# Binding a Treponema DUF523 protein around a helix phenylalanine

The most distinctive residue of this site is a phenylalanine on a target helix, against which the binder lays residues from two of its own helices. The target is a DUF523 domain-containing protein from Treponema, and the binder is a 67-residue minibinder.

Target sequence: MKNIILLSHCLLNPLSQVRSEKERESMEPLLTWLTKNKIGIIQSACPETEVYGLRRWGHVREQFDNINYRKTCRSMINQKLDEVREYINNGYRLLAVVGIDGSPSCGINFSCSSEDWGGEISSIKDFTKIKNINYPHIPGIYMEELKKIFFENSIKTNFIAYNSRDRVSALIKNLESILEKD

Starting design: GNTVEDQVALARKARRRYDASGGKTFTLKDLIASLMQILHDWKHDGATDDELEVVIDEATRIVAEVQ

Here is the predicted structure of the unmutated complex.
């Protein structure tokens, strides 16, 4: 069985992530595992980079829960849907859609949320506002739209996430389990 | 990684970038955003409110000192 994966943009291109002083975990083990198992990679769009650019700072789900951002996400998803369907129509299996938990766009199991977040960054000098961020068990906006579109188009697959708290090895173990269940 | 001391070190690294730039290529807005991102990432990774308070105080002190 020939396999493909729809991989969150920032897992393949970490330079598209929100800028941070923190050194993030290398995705080299994931990429090595994918290559060893001959899994084709379709990279998802990064709506945050496309809409807000590389100079953006951290957002929450509510900032993206608007008509225009959702419409933009749907447009990007439909282009990826066309690519995915070409593989499926030719006998490939879509192993998984891989997100990034905590992301307001790409979260699968949870995303960051706050009702009191936003505005001009220089006006956010009250760092205590970080305490108002929550991680509800809802997907990010891009993944919410992707799940809707995939459901409407009868695409069944696994939705799993990278979570920095569990390290990339936990994601690889999940992928191994899925791959063994063909 | 994930200790209070690690986060304070990251905050001080952001301050050093600001100082080295003279506030020009790494502006006050960049410093504030970077400090907030340090806290956000750490909260995502499981920092408690008590742990966050320590780094919040350091970030607040940094911004006060550069103005």
């Amino acid at each position: 069985m020939k396999n493909i994966i729809l991989l969150s943009h920032c897992l393949l291109n970490p330079l598209s992530q929100v800028r941070s002083e923190k050194e993030r975990e290398s995705m080299e083990p994931l990429l090595t595992w994918l290559t060893k198992n001959k899994i084709g990679i379709i990279q998802s769009a990064c709506p945050e980079t496309e809409v807000y650019g590389l100079r953006r700072w951290g957002h929450v789900r509510e900032q993206f829960d608007n008509i225009n951002y959702r419409k933009t996400c749907r447009s990007m998803i439909n282009q990826k849907l066309d690519e995915v369907r070409e593989y499926i129509n030719n006998g490939y299996r879509l192993l998984a859609v891989v997100g990034i938990d905590g992301s307001p766009s790409c979260g699968i199991n949870f995303s960051c949320s706050s009702e009191d977040w936003g505005g001009e960054i220089s006006s956010i000098k009250d760092f205590t506002k970080i305490k108002n961020i929550n991680y509800p068990h809802i997907p990010g906006i891009y993944m919410e739209e992707l799940k809707k579109i995939f459901f409407e188009n009868s695409i069944k697959t696994n939705f799993i996430a990278y979570n920095s708290r569990d390290r990339v090895s936990a994601l690889i173990k999940n992928l191994e389990s899925i791959l063994e269940k063909d | 990684g994930n200790t209070v001391e690690d986060q304070v070190a990251l905050a001080r690294k952001a301050r050093r970038r600001y100082d080295a730039s003279g506030g020009k290529t790494f502006t006050l807005k960049d410093l504030i955003a970077s400090l907030m991102q340090i806290l956000h990432d750490w909260k995502h990774d499981g920092a408690t409110d008590d742990e966050l308070e320590v780094v919040i105080d350091e970030a607040t002190r940094i911004v006060a000192e550069v103005q």

That phenylalanine is the target's Phe127. In the starting design, binder residues Ile32, Leu35, Met36 and Leu39 on helix 2 and Ile56, Ala59 and Val63 on helix 3 pack against it. Around it lie the target's Trp117, the helix residues Ile121, Ile124 and Ile130, and a more polar rim that includes Glu21, Lys22 and Lys131.

Structures and outcomes alike were computed, not measured, so every effect on binding below is a model's prediction. Each step edited the best design so far, called the incumbent.

## Helix 2 between Trp117 and Phe127

The first step was Met36 to Arg, in the middle of the binder's helix 2. The edited design was a better predicted binder and became the incumbent. Met36 had packed against the target's Trp117, Phe127 and Ile130. Arg36 kept the first two, exchanged Ile130 for Ile124, and added side-chain hydrogen bonds to the backbone of Trp117 and Ile124. A likely reason is that arginine is long enough to pack along its carbon chain while its charged end finds polar partners.

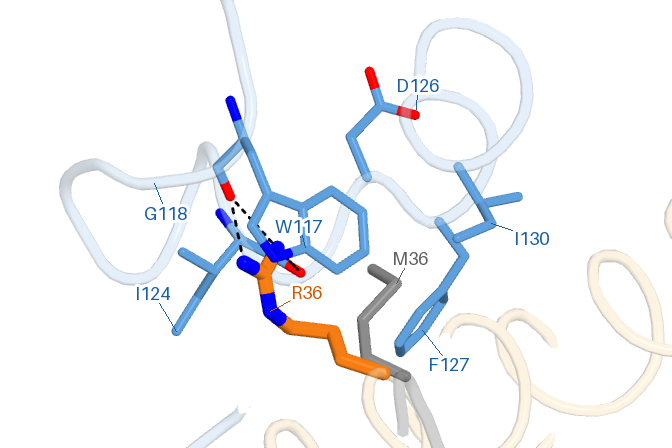
Met36 to Arg, with the old side chain in gray, the new one in orange, and target residues Trp117, Gly118, Ile124, Asp126, Phe127 and Ile130 in blue. Here and below, any dashes link polar atoms that lie close in one sampled model; the text goes by what most predictions agree on, which may be fewer bonds.

The next step paired Asp30 to Ala with Ile32 to Met, both on helix 2. Together they gave a poorer predicted binder, so Asp30 and Ile32 stayed. Asp30 had only grazed the target's Trp57, and Ala30 made no lasting contact. Ile32 had packed against Ile121, Ile124, Lys125 and Phe127, whereas Met32 kept only Ile124 and Lys125. Nearby, Arg36 lost its packing on Phe127 and its hydrogen bond to the Ile124 backbone. The thinner hydrophobic contact probably contributed, though the pair cannot be separated.

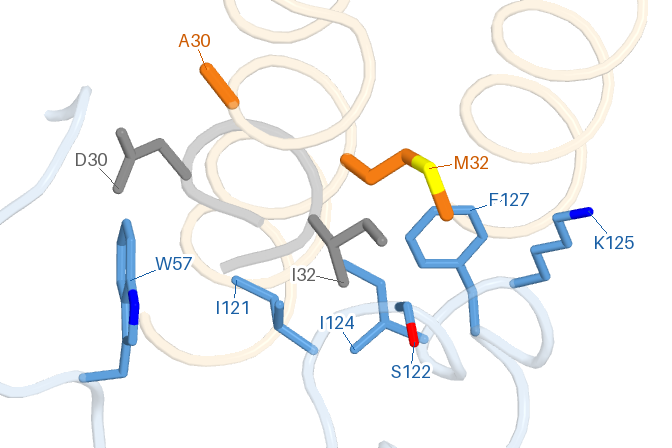
Asp30 to Ala and Ile32 to Met, with target residues Trp57, Ile121, Ser122, Ile124, Lys125 and Phe127.

## The polar rim and the strip from Ile130 to Tyr135

Here the edits were Asp41 to Asn, on helix 2, and Glu53 to Pro, on helix 3. The predicted binding was about the same, and the incumbent was kept. Asp41 had a hydrogen bond to the target's Ser20 and a salt bridge with Arg24; the uncharged Asn41 kept only the hydrogen bond. Glu53 had packed against Lys131 and formed a salt bridge with it, and Pro53 held no steady contact. The contacts do not explain why losing both salt bridges cost so little.

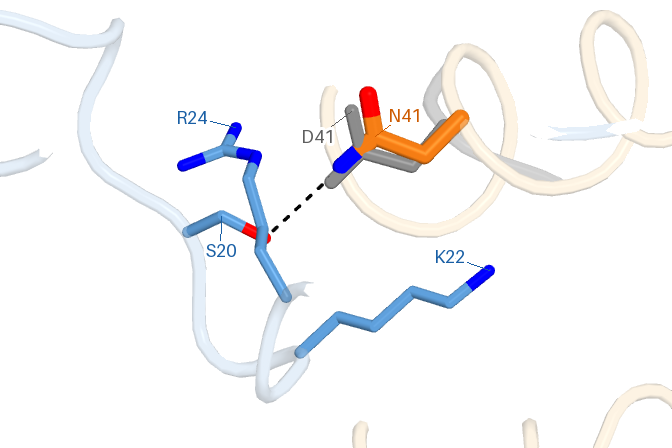
Asp41 to Asn, with target residues Ser20, Lys22 and Arg24.

Two neighbors on helix 2 changed next: Leu39 to Phe and His40 to Thr. The modelled interaction became much weaker, and both edits were dropped. In the incumbent, Leu39 packed against the target's Phe127 and Ile130. His40 packed against Cys112, Trp117 and Ile133, and its side chain hydrogen-bonded to the backbone of His59. The edited design had no dependable predicted placement, so its contacts cannot be read. Threonine's small size may leave the space near Trp117 underfilled, but the larger Phe39 could equally be at fault.

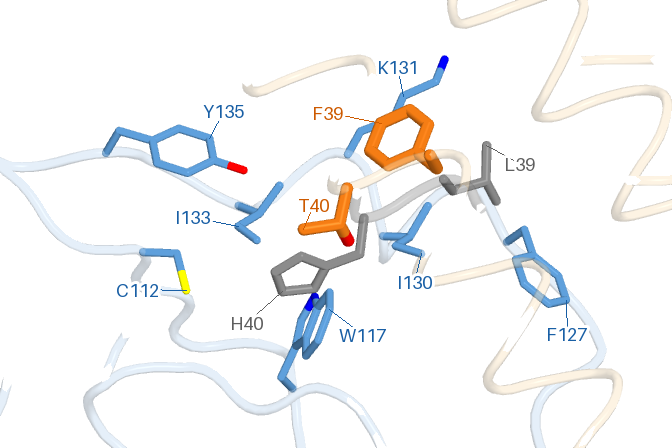
Leu39 to Phe and His40 to Thr, with target residues Cys112, Trp117, Phe127, Ile130, Lys131, Ile133 and Tyr135.

The following step combined Lys43 to Glu, near the end of helix 2, with Gln67 to Leu, at the binder's last residue. This was a far poorer predicted binder, and the incumbent stood. The Lys43 side chain had hydrogen-bonded to the backbone of the target's Ile130, Lys131 and Ile133 while packing against Ile130 and Tyr135. Glu43 kept none of that and made one hydrogen bond to Tyr135. Gln67 lost its hydrogen bond to Lys125, with Leu67 only skimming that residue. The reversed charge at 43 is a plausible cause, but Gln67 changed too.

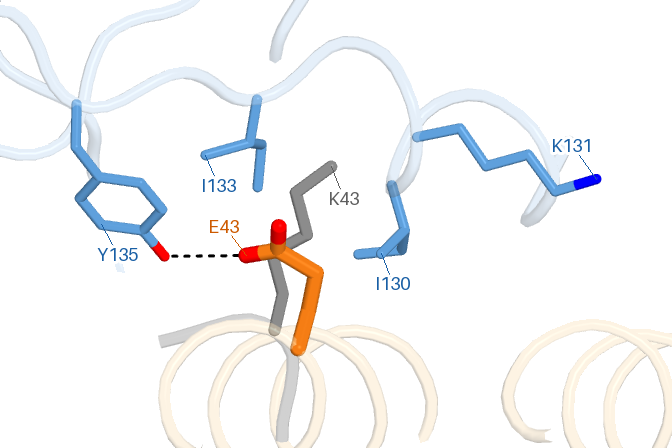
Lys43 to Glu, with target residues Ile130, Lys131, Ile133 and Tyr135.

## The edges near Ile121, Lys22 and Glu21

Lys29 to Glu came next, toward the start of helix 2. It left the predicted binding about where it was, and Lys29 was retained. Lys29 had no steady contact with the target in the incumbent, while Glu29 packed against Ile121. Even a full reversal of charge seems to matter little at this edge, probably because so little contact depends on it.

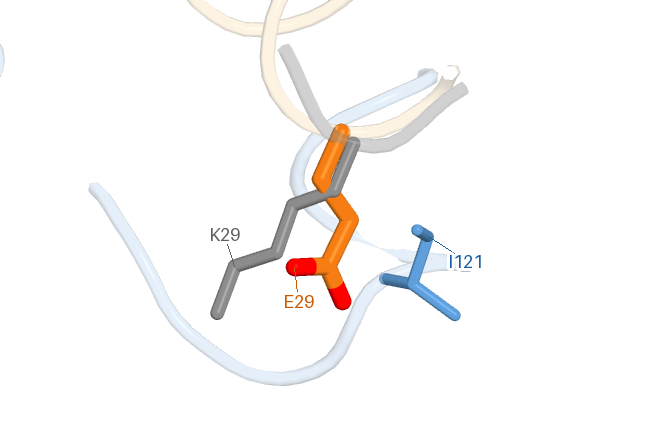
Lys29 to Glu, with target residue Ile121.

In the loop at the binder's start, the edit was Asn2 to Gln. No real change in predicted binding followed, and Asn2 remained. Both side chains merely brushed the target's Lys22. They carry the same uncharged amide group and differ by a single carbon, which fits the flat result. Arg36 lost its hydrogen bond to the Ile124 backbone here, without a visible penalty.

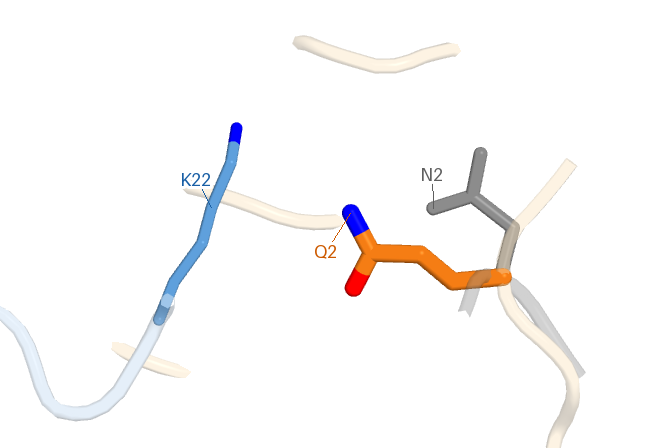
Asn2 to Gln, with target residue Lys22.

The next step was Ala14 to Lys, on helix 1. The result was a far poorer predicted binder, so Ala14 stayed. Ala14 had packed against the target's Glu21. With Lys14 the model gave no trustworthy placement of the binder, leaving no new contacts to compare. Opposite charges should attract, so charge alone does not account for the result; the added bulk is a more likely problem.

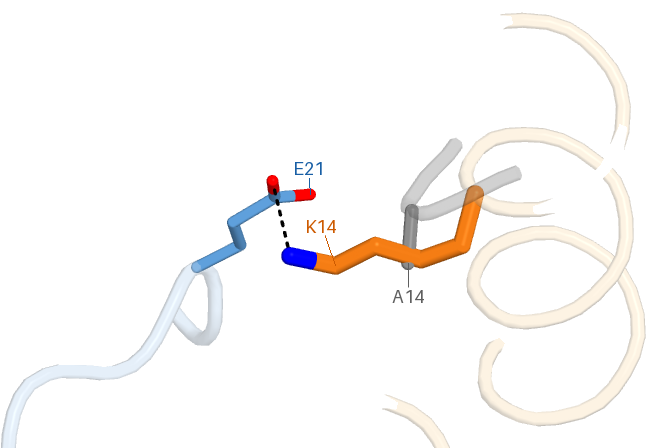
Ala14 to Lys, with target residue Glu21.

One helical turn along, the edit was Arg17 to Asp. Predicted binding was about the same, and the incumbent kept Arg17. Arg17 had formed a salt bridge with the target's Glu21, whereas Asp17 placed a like charge close to it. Meanwhile the binder's Lys13 formed its own salt bridge with Glu21, which may have offset the loss.

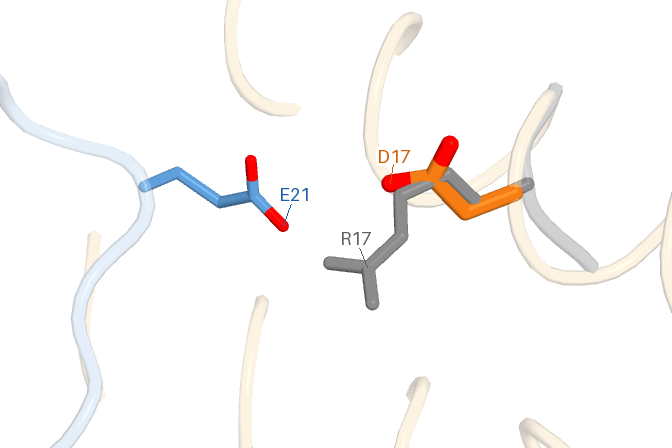
Arg17 to Asp, with target residue Glu21.

On helix 2, facing the same glutamate, Ile38 was changed to Phe. The modelled interaction weakened, and Ile38 was kept. Ile38 had packed against Glu21, but Phe38 made only marginal contact with Ser20, Glu21 and Lys22. Other contacts moved as well: His40 lost its packing on Trp117, and Lys43 lost its hydrogen bond to the Ile130 backbone. The larger ring appears to fit less well here, though the contacts gained elsewhere make the account incomplete.

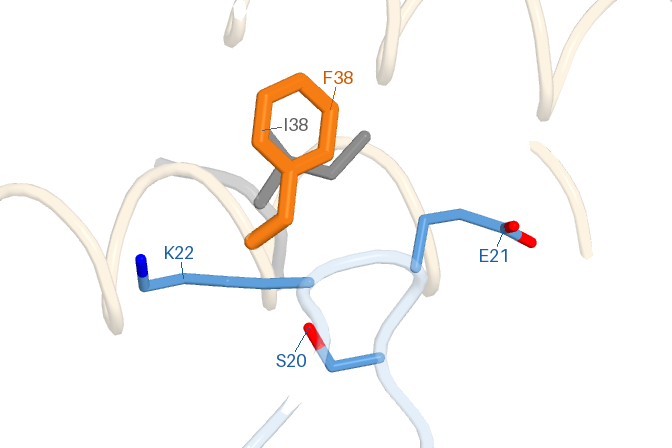
Ile38 to Phe, with target residues Ser20, Glu21 and Lys22.

## Lys43 and Ile32 on their own

This step took Lys43 to Phe, with no other edit. It was a poorer predicted binder, and Lys43 was retained. Phe43 packed against the target's Ile130, Ile133 and Tyr135, so hydrophobic contact was not lacking. What disappeared were the side-chain hydrogen bonds to the backbone of Ile130, Lys131 and Ile133. The likely lesson is that an aromatic ring cannot replace lysine's polar end at this position.

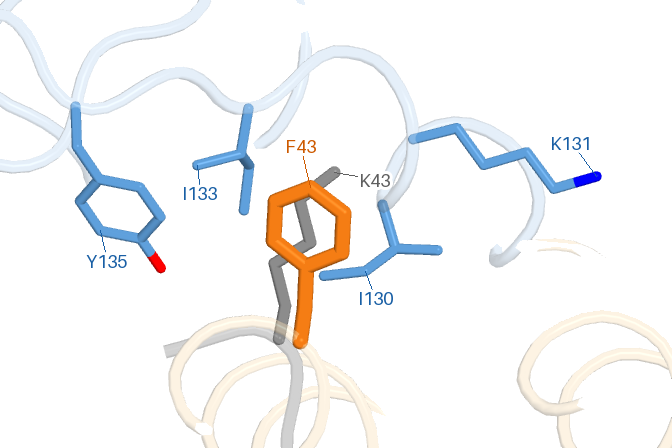
Lys43 to Phe, with target residues Ile130, Lys131, Ile133 and Tyr135.

Ile32 to Val followed, also alone. The two designs were predicted to bind about equally well, and Ile32 stayed in the incumbent. Val32 packed against the same target residues as before: Ile121, Ile124, Lys125 and Phe127. Valine is a slightly smaller, similarly branched hydrophobic residue, which probably explains why so little changed.

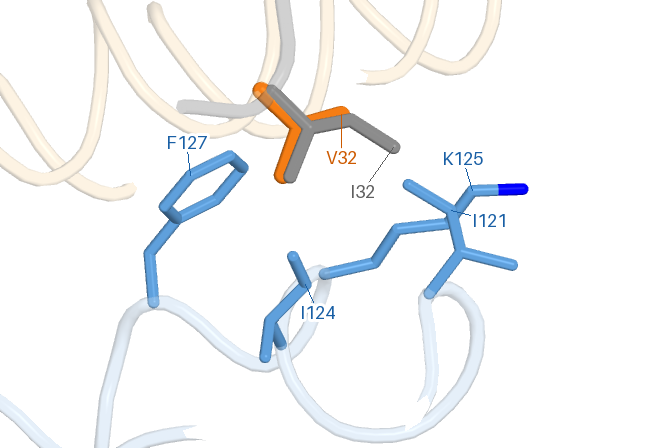
Ile32 to Val, with target residues Ile121, Ile124, Lys125 and Phe127.

## The positions facing His59, Trp117 and Asp101

Two histidines on helix 2 were edited together: His40 to Phe and His44 to Gln. The pair made a better predicted binder, and both edits were carried forward. Phe40 gave up His40's hydrogen bond to the His59 backbone and its contact with Cys112, but packed against Gly58, His59, Trp117, Ile130 and Ile133. Gln44 kept the packing on Gly102 and Tyr135 and its own backbone's hydrogen bonds to Tyr135 and Arg165, while losing side-chain hydrogen bonds to Ser164 and the Asp101 backbone. The broader aromatic packing at 40 may have helped, but neither edit can be credited alone.

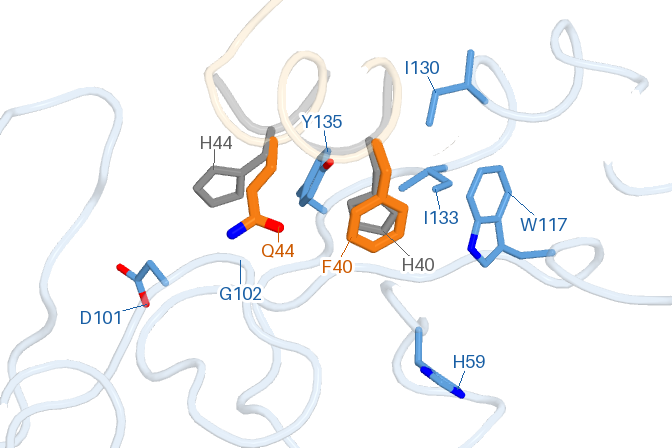
His40 to Phe and His44 to Gln, with target residues His59, Asp101, Gly102, Trp117, Ile130, Ile133 and Tyr135.

From this new incumbent, Phe40 was changed to Met and Glu53 to Gln. The outcome was a far poorer predicted binder, and neither edit was kept. Phe40's contacts were those just described, and Glu53 held a salt bridge with the target's Lys131. The edited design again lacked a reliable predicted placement. Methionine is hydrophobic but not aromatic, which may matter beside Trp117, yet the simultaneous loss of charge at 53 leaves the cause open.

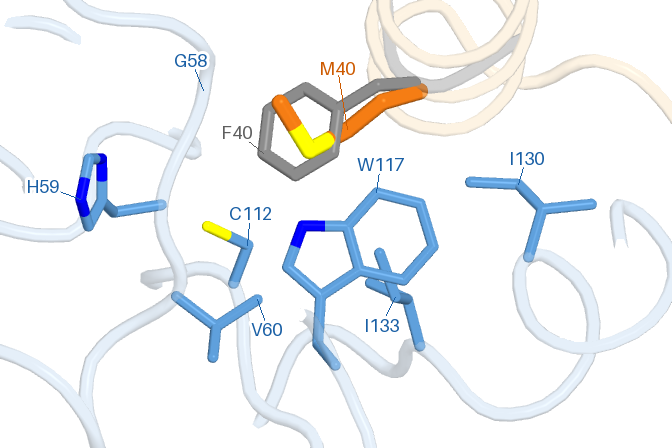
Phe40 to Met, laid onto the earlier design's placement, with target residues Gly58, His59, Val60, Cys112, Trp117, Ile130 and Ile133.

Position 40 changed once more, now singly, from Phe to Tyr. The modelled interaction grew stronger, and Tyr40 entered the incumbent. It kept the packing on the target's Gly58, His59, Trp117 and Ile133, lost Ile130, and regained Cys112. Its side chain also restored a hydrogen bond to the His59 backbone, as His40 once had. Tyrosine is phenylalanine plus a hydroxyl group, so the gain probably reflects that polar contact added to a retained ring.

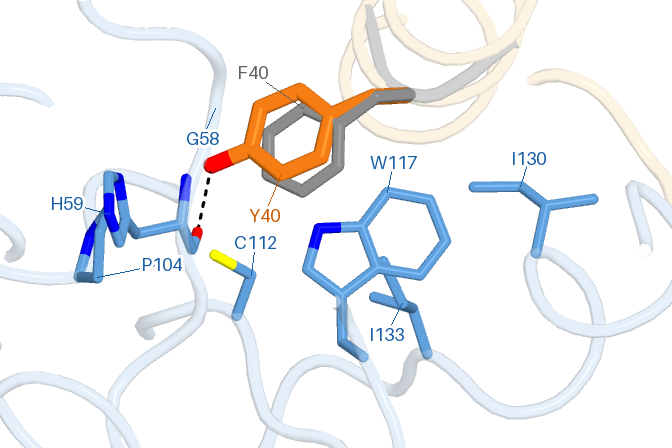
Phe40 to Tyr, with target residues Gly58, His59, Pro104, Cys112, Trp117, Ile130 and Ile133.

That design was the overall best, and a far better predicted binder than the start. It carries Met36 to Arg, His40 to Tyr and His44 to Gln.

Final design: GNTVEDQVALARKARRRYDASGGKTFTLKDLIASLRQILYDWKQDGATDDELEVVIDEATRIVAEVQ

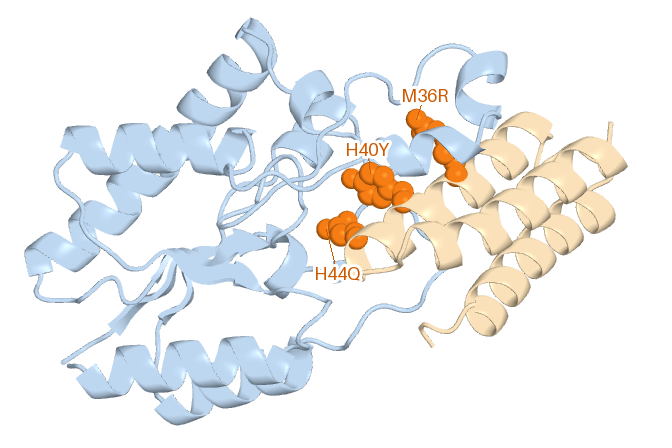
The whole final complex, with the target in pale blue, the binder in pale orange, and the side chains that differ from the start as orange spheres.

## What this target wants from a binder

The predictions favor a helix that meets Phe127 with hydrophobic side chains and reaches polar backbone on either side. Position 32 wants a branched hydrophobic residue, with Ile and Val about equal. Leu35, Leu39, Ile56, Ala59 and Val63 complete the cover over Phe127, though only Leu39 was varied, and only alongside another edit.

Position 36 favors Arg over Met. Its packing near Trp117 and Phe127 looks more dependable than its hydrogen bonds, which came and went between models. Position 40 favors an aromatic ring with a polar group, and Tyr over Phe is the cleanest comparison there; Thr and Met did badly, but only in pairs. Position 43 wants Lys, whose side chain can both pack and hydrogen-bond to the target's backbone. Gln at 44 is acceptable, with its separate contribution unknown.

Near Glu21, the predictions favor keeping Ala14 small and Ile38 in place of a larger ring. Positions 2, 17 and 29 tolerated their edits, so they offer less leverage. The salt bridges from Asp41 and Glu53 also seem dispensable, though they were removed together. Above all, avoid giving up Lys43's polar reach for a ring, or adding bulk at Ala14.